# Refining a helical minibinder against a Caulobacter RelE/ParE family toxin

The starting design is an 81-residue minibinder that lays its second and third helices against a type II toxin-antitoxin RelE/ParE family toxin from an unclassified Caulobacter. Every structure and outcome here is computed, with binding judged from modelled interfaces rather than measured.

Target: MSFTVSVSARAQTDVRRLDVQLSAHSPRAAARLGLLLENALDSLVEAPMRGRLVGRTAREINIPFGRSGYIIRYRVSGRRVIVTRIWHGLEDREP

Starting design: SKKKEYIEMLQAQLKKVKKELESASESEEEIYRSFIRFIRRTIRVVREDDNLEIHVSFFLFFKERYEELLKLVEEDEDEDQ

Predicted complex (target, then binder):
Amino acid sequence: MSFTVSVSARAQTDVRRLDVQLSAHSPRAAARLGLLLENALDSLVEAPMRGRLVGRTAREINIPFGRSGYIIRYRVSGRRVIVTRIWHGLEDREP
Amino acid sequence: SKKKEYIEMLQAQLKKVKKELESASESEEEIYRSFIRFIRRTIRVVREDDNLEIHVSFFLFFKERYEELLKLVEEDEDEDQ
Repeated sequence: MSFTVSVSARAQTDVRRLDVQLSAHSPRAAARLGLLLENALDSLVEAPMRGRLVGRTAREINIPFGRSGYIIRYRVSGRRVIVTRIWHGLEDREP
Repeated sequence: SKKKEYIEMLQAQLKKVKKELESASESEEEIYRSFIRFIRRTIRVVREDDNLEIHVSFFLFFKERYEELLKLVEEDEDEDQ
């Protein structure tokens, strides 16, 4: 079963912020993140329930990248997947 | 309509990238295939959602990232010669 995967305005802002942050340290890594993000979003087209349930309705998947990775938060409604937030993994971690 | 115009532009871009993949180097191949999948998903989203500005803006952002990545791959190949 195929789902339409879209990225909300807020999640697009998250992506732009992450791109700027990573580009400041490694332009090549920032360019690579876009590719990894696309692959992760594509994985939700056929398997939207693969992400762990967080709270009542949100789900999350990880993008493995370096030590920290990135987290995609999304929800499923009907045949649509809506990506709501994207974070760098270390934003929520304690040392 | 603007939706029809954007879908036609996306379809033209898809055809162009598919053709470029035919002559892609091993290091470029994954980038082109990822871009093709992204364009196909964008077409599907644009067909289903009338909020075109958000989807077009995101498409242009990612297109620039794919082009930048292709440039970086070319620079590495030139420097390694």

Binder helix 2 runs along the target's N-terminal strand and offers Arg37 and Arg41 to the target's acidic Asp42 and Glu38. Helix 3 rests Phe58, Phe61 and Phe62 on the target's helices, while its Arg65 and Asp76 pair with target Asp19 and Arg28.

## Step 1: V45N

V45N leaves predicted affinity essentially unchanged. Like the valine, the asparagine packs on target Ser6, and it adds a hydrogen bond to the backbone of target Val5. Binder Arg44 and Glu48 each lose a contact with target Thr4, possibly cancelling the gain. The working design keeps valine.

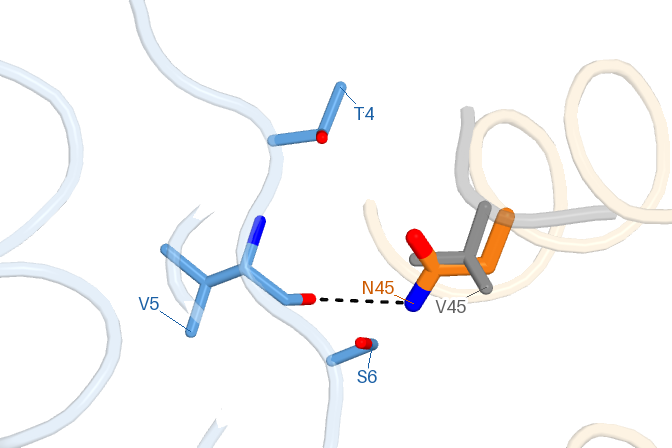
V45N beside target Thr4, Val5 and Ser6, with the old side chain gray, the new one orange and target residues blue. Only one of the repeated predictions is pictured each time, with dashes for its possible hydrogen bonds; the text follows the consensus of the predictions, so the two can differ.

## Step 2: R37A

With R37A, the design performs about the same in silico. Alanine gives up the arginine's hydrogen bond to target Asn39 and salt bridge to Asp42, so these appear dispensable here. The replacement is not kept.

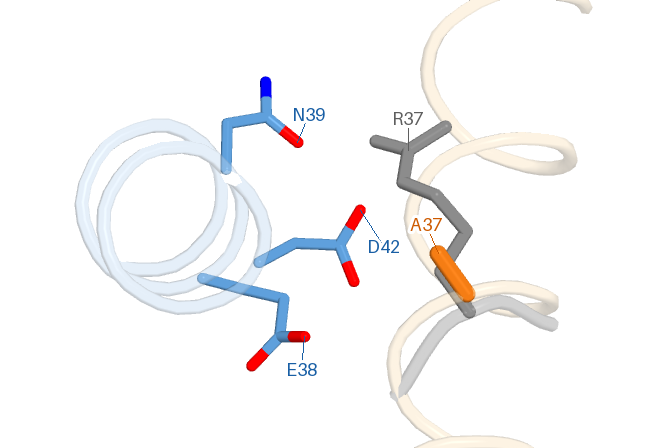
R37A with target Glu38, Asn39 and Asp42.

## Step 3: E30R

Predicted affinity holds steady after E30R. The glutamate only grazes target Leu35 and Asn39, and arginine finds no lasting partner, which may explain why reversing the charge matters little. Glutamate stays.

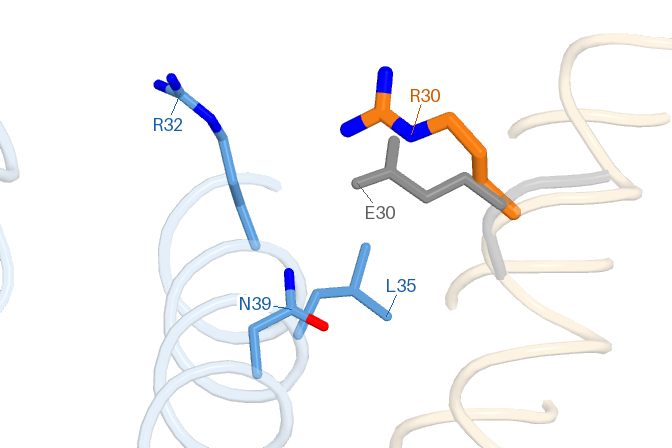
E30R with target Arg32, Leu35 and Asn39.

## Step 4: R41G and L72R

Together, R41G and L72R underperform severely in silico and are discarded. No reliable binding arrangement emerges, so explanations are tentative. Glycine removes a salt bridge to target Glu38 and packing on Leu41, and tends to destabilize helices. The new arginine puts positive charge where leucine rested on target Arg28. Either could be responsible.

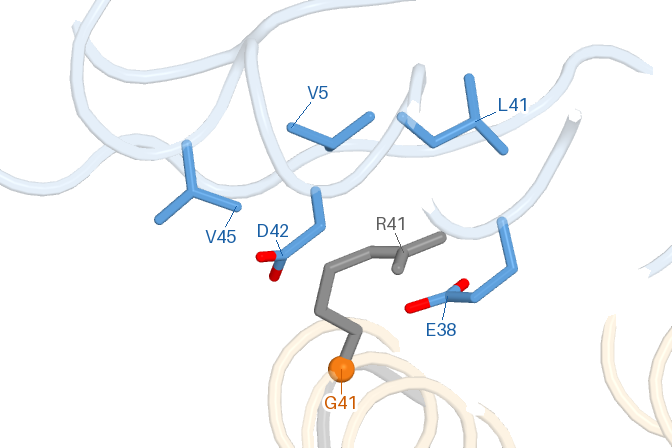
R41G, overlaid on the earlier pose, with target Val5, Glu38, Leu41, Asp42 and Val45.

## Step 5: S57Q

S57Q makes no appreciable difference to predicted affinity. Serine hydrogen-bonds to target Arg16, whereas the longer glutamine merely brushes it, suggesting that this bond contributes little. The working design retains serine.

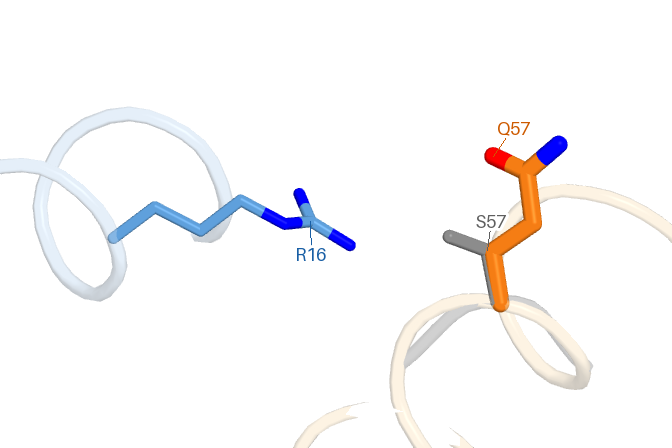
S57Q beside target Arg16.

## Step 6: E30T and R44Y

Predicted affinity decreases with E30T and R44Y, and both are dropped. Binder position 30 remains marginal. Tyrosine preserves the arginine's contacts with target Thr4 but loses its hydrogen bonds to Ser2, and binder Glu48 lets go of Thr4. A thinner polar network along the strand is a plausible cause, though neither replacement is tested alone.

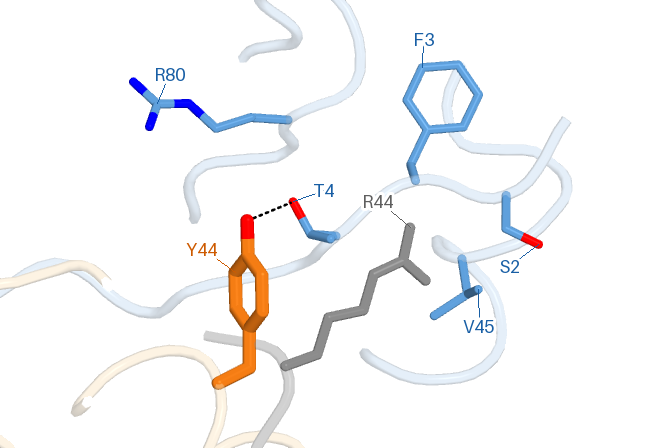
R44Y with target Ser2, Phe3, Thr4, Val45 and Arg80.

## Step 7: S34A and V45N

Combining S34A with V45N outperforms the working design in silico, and both are carried forward. Asparagine again bonds to the backbone of target Val5, and binder Arg37 gains a salt bridge to target Glu38. Alanine, like serine, hardly reaches target Leu35, Glu38 and Asn39. Because V45N alone was neutral, the gain probably needs Ala34, alone or in combination, perhaps because alanine favors a helix more than serine does.

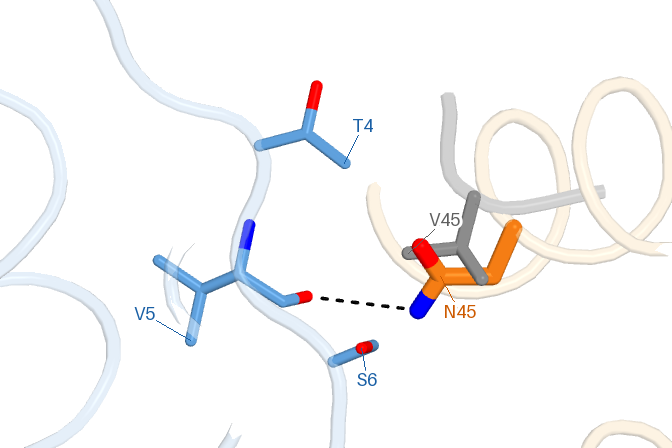
V45N with target Thr4, Val5 and Ser6.

## Step 8: F61R and R65K

F61R with R65K decreases predicted affinity, so the pair is set aside. Lysine maintains the salt bridge to target Asp19. Arginine at 61 also pairs with Asp19, but brings like charge near target Arg16 and loses the ring's packing on Val15. Binder Phe58 and Phe62 leave that valine too. Repulsion and lost hydrophobic cover may outweigh the extra salt bridge.

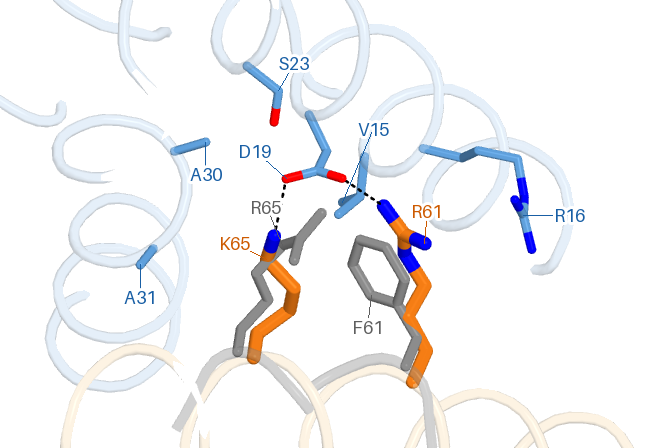
F61R and R65K with target Val15, Arg16, Asp19, Ser23, Ala30 and Ala31.

## Step 9: R37K and Y66F

The variant carrying R37K and Y66F matches the working design in silico and is not adopted. Lysine keeps the salt bridge to target Asp42 but not the bonds to Glu38 and Asn39. Phenylalanine, lacking tyrosine's hydroxyl, exchanges a hydrogen bond to the backbone of target Gly34 for packing on Gly34 and Leu35.

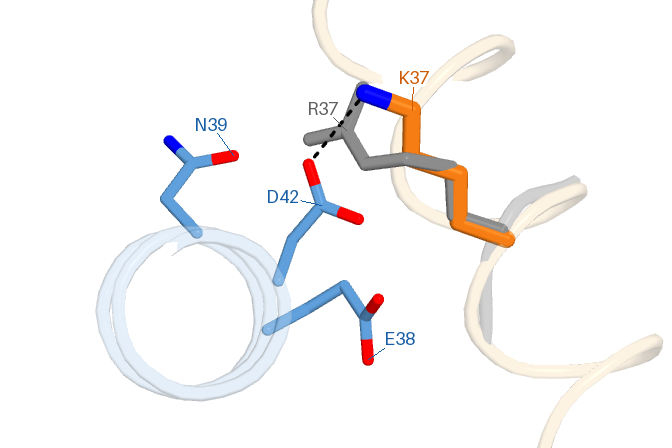
R37K with target Glu38, Asn39 and Asp42.

## Step 10: A34E and D78N

After A34E and D78N, predicted affinity decreases sharply, and neither is kept. Glutamate forms a salt bridge with target Arg32, but the binder shifts and its Arg37 loses bonds to target Glu38 and Asn39. Asparagine loses the aspartate's backbone hydrogen bond with target Arg28. The larger residue at 34 may be displacing helix 2, although the two effects cannot be separated.

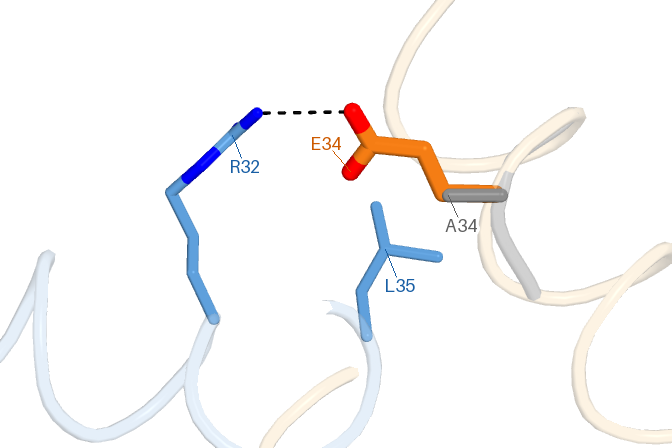
A34E with target Arg32 and Leu35, the old binder overlaid on the new pose.

## Step 11: E48L and F58N

E48L plus F58N leaves predicted affinity about level. Leucine trades a salt bridge with target Arg80 for packing on Ser2 and Thr4. Asparagine gives up the ring's contacts with target Gln12 and Val15 but hydrogen-bonds to the backbone of Val7. The binder shifts, and its new contacts may offset the losses. The working design stands.

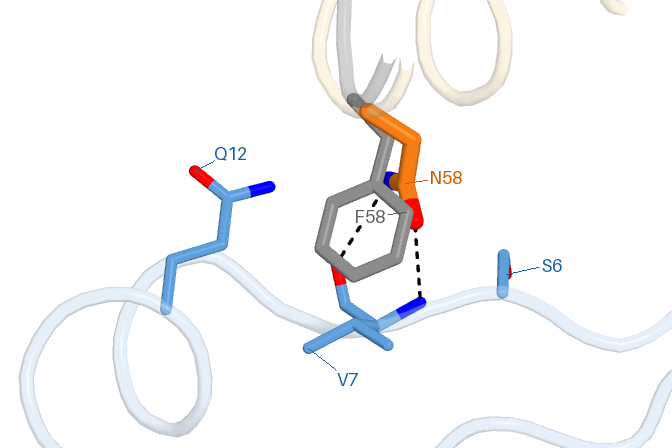
F58N with target Ser6, Val7 and Gln12, the old binder overlaid on the new pose.

## Step 12: L69H

L69H increases predicted affinity and joins the working design. Histidine keeps leucine's packing on target Ala31 and Leu35, loses that on Arg32, and adds a hydrogen bond to the backbone of Ala31. Elsewhere, binder Glu30 and Arg41 gain salt bridges to target Arg32 and Asp42. A ring that can both pack and hydrogen-bond seems to suit this surface.

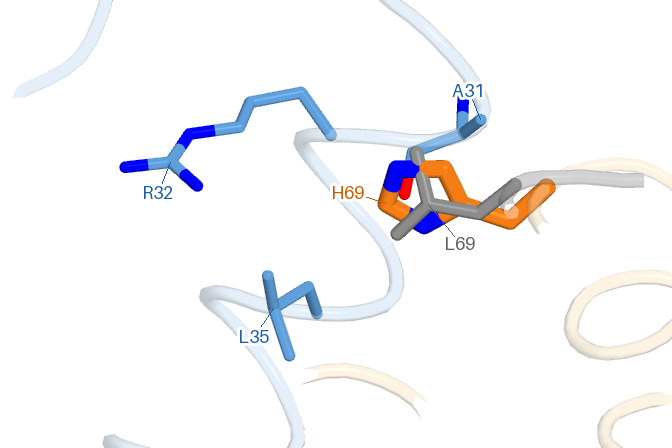
L69H with target Ala31, Arg32 and Leu35.

## Step 13: R37V and F58I

In silico, R37V with F58I underperforms by a wide margin and is abandoned. The model cannot place the binder confidently. The replacements remove arginine's salt bridges to target Glu38 and Asp42 and the ring lying on Val7, Gln12 and Val15. Both positions tolerated other changes earlier, so the trouble may be the double loss, or beta-branched side chains sitting poorly in helices.

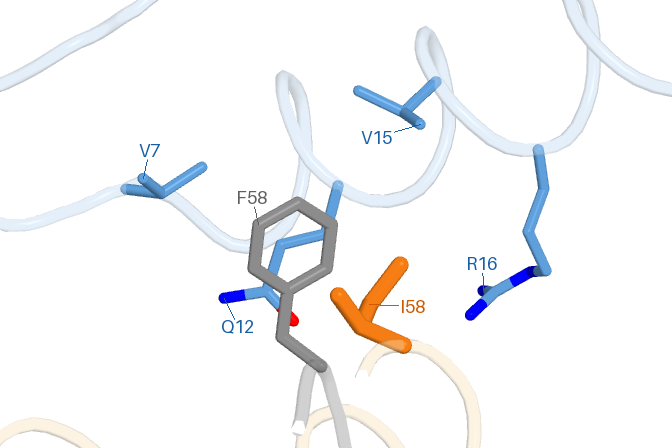
F58I with target Val7, Gln12, Val15 and Arg16.

## Step 14: L70I

Predicted affinity barely moves with L70I. Neither side chain makes sustained contact with the target, which fits the neutral outcome. Leucine remains.

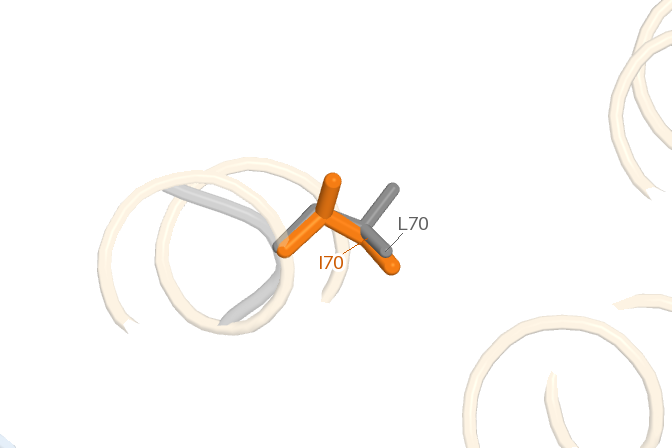
L70I, with no target residue near enough to draw.

## Step 15: R37D and F61Y

R37D and F61Y bring a large decrease in predicted affinity and are not retained. With the binding arrangement uncertain, new contacts cannot be read. Aspartate would face the target's acidic Glu38 and Asp42, inviting repulsion, while tyrosine adds a hydroxyl to a ring that lay on Val15, Arg16 and Asp19. Charge reversal is the likelier cause, but it is not isolated.

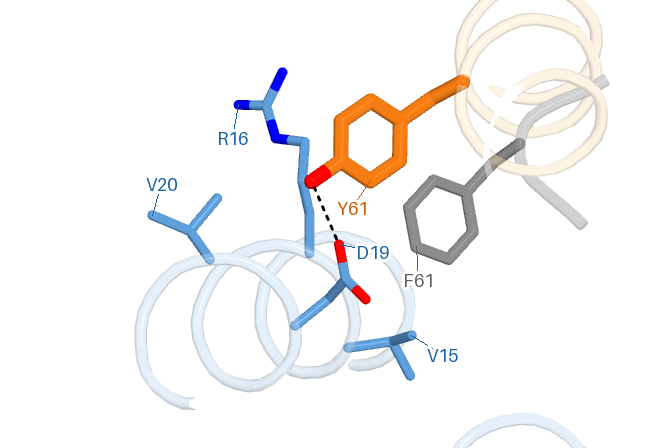
F61Y with target Val15, Arg16, Asp19 and Val20.

## Step 16: F38T and L72M

The pairing of F38T and L72M outperforms the working design in silico and is kept. Threonine hydrogen-bonds to target Glu38, a carboxylate plausibly better served by a hydroxyl than by a packed ring. Methionine covers target Pro27 and Arg28 as leucine did. Binder Ile31 gains packing on target Leu35, while binder His69 loses its backbone bond. Credit belongs to the pair.

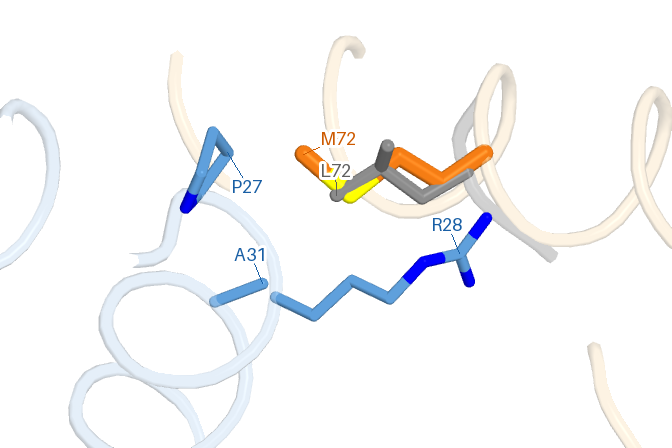
L72M with target Pro27, Arg28 and Ala31.

## The final design

The best design carries S34A, F38T, V45N, L69H and L72M. Its predicted affinity is far above that of the start, and its interface is modelled with confidence.

Final design: SKKKEYIEMLQAQLKKVKKELESASESEEEIYRAFIRTIRRTIRNVREDDNLEIHVSFFLFFKERYEEHLKMVEEDEDEDQ

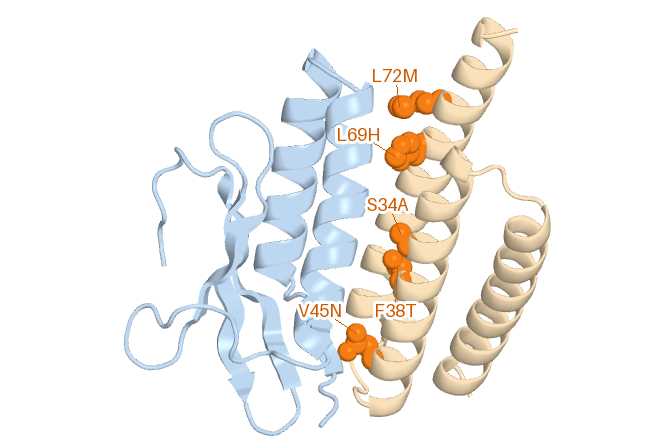
The final complex, with the target pale blue, the binder pale orange and changed side chains as orange spheres.

## What this target wants from a binder

Along helix 2, the predictions favor polar partners for the target's strand and acidic patch: binder Arg44, Asn45 and Glu48 against target Ser2 through Ser6, and binder Arg37, Thr38 and Arg41 around target Glu38 and Asp42. A small alanine suits binder position 34, and position 37 also tolerates alanine or lysine.

Along helix 3, they favor binder Phe58 and Phe61 over target Val15, His69 against target Ala31 and Leu35, and an uncharged side chain such as Met72 on target Pro27 and Arg28. Binder Arg65 and Asp76 supply complementary charges.

The predictions disfavor positive charge at binder positions 61 and 72, acidic residues at 34 and 37, glycine at 41, tyrosine at 44, and valine at 37 combined with isoleucine at 58. Each warning comes from a paired replacement, so the blame on any one residue remains an inference.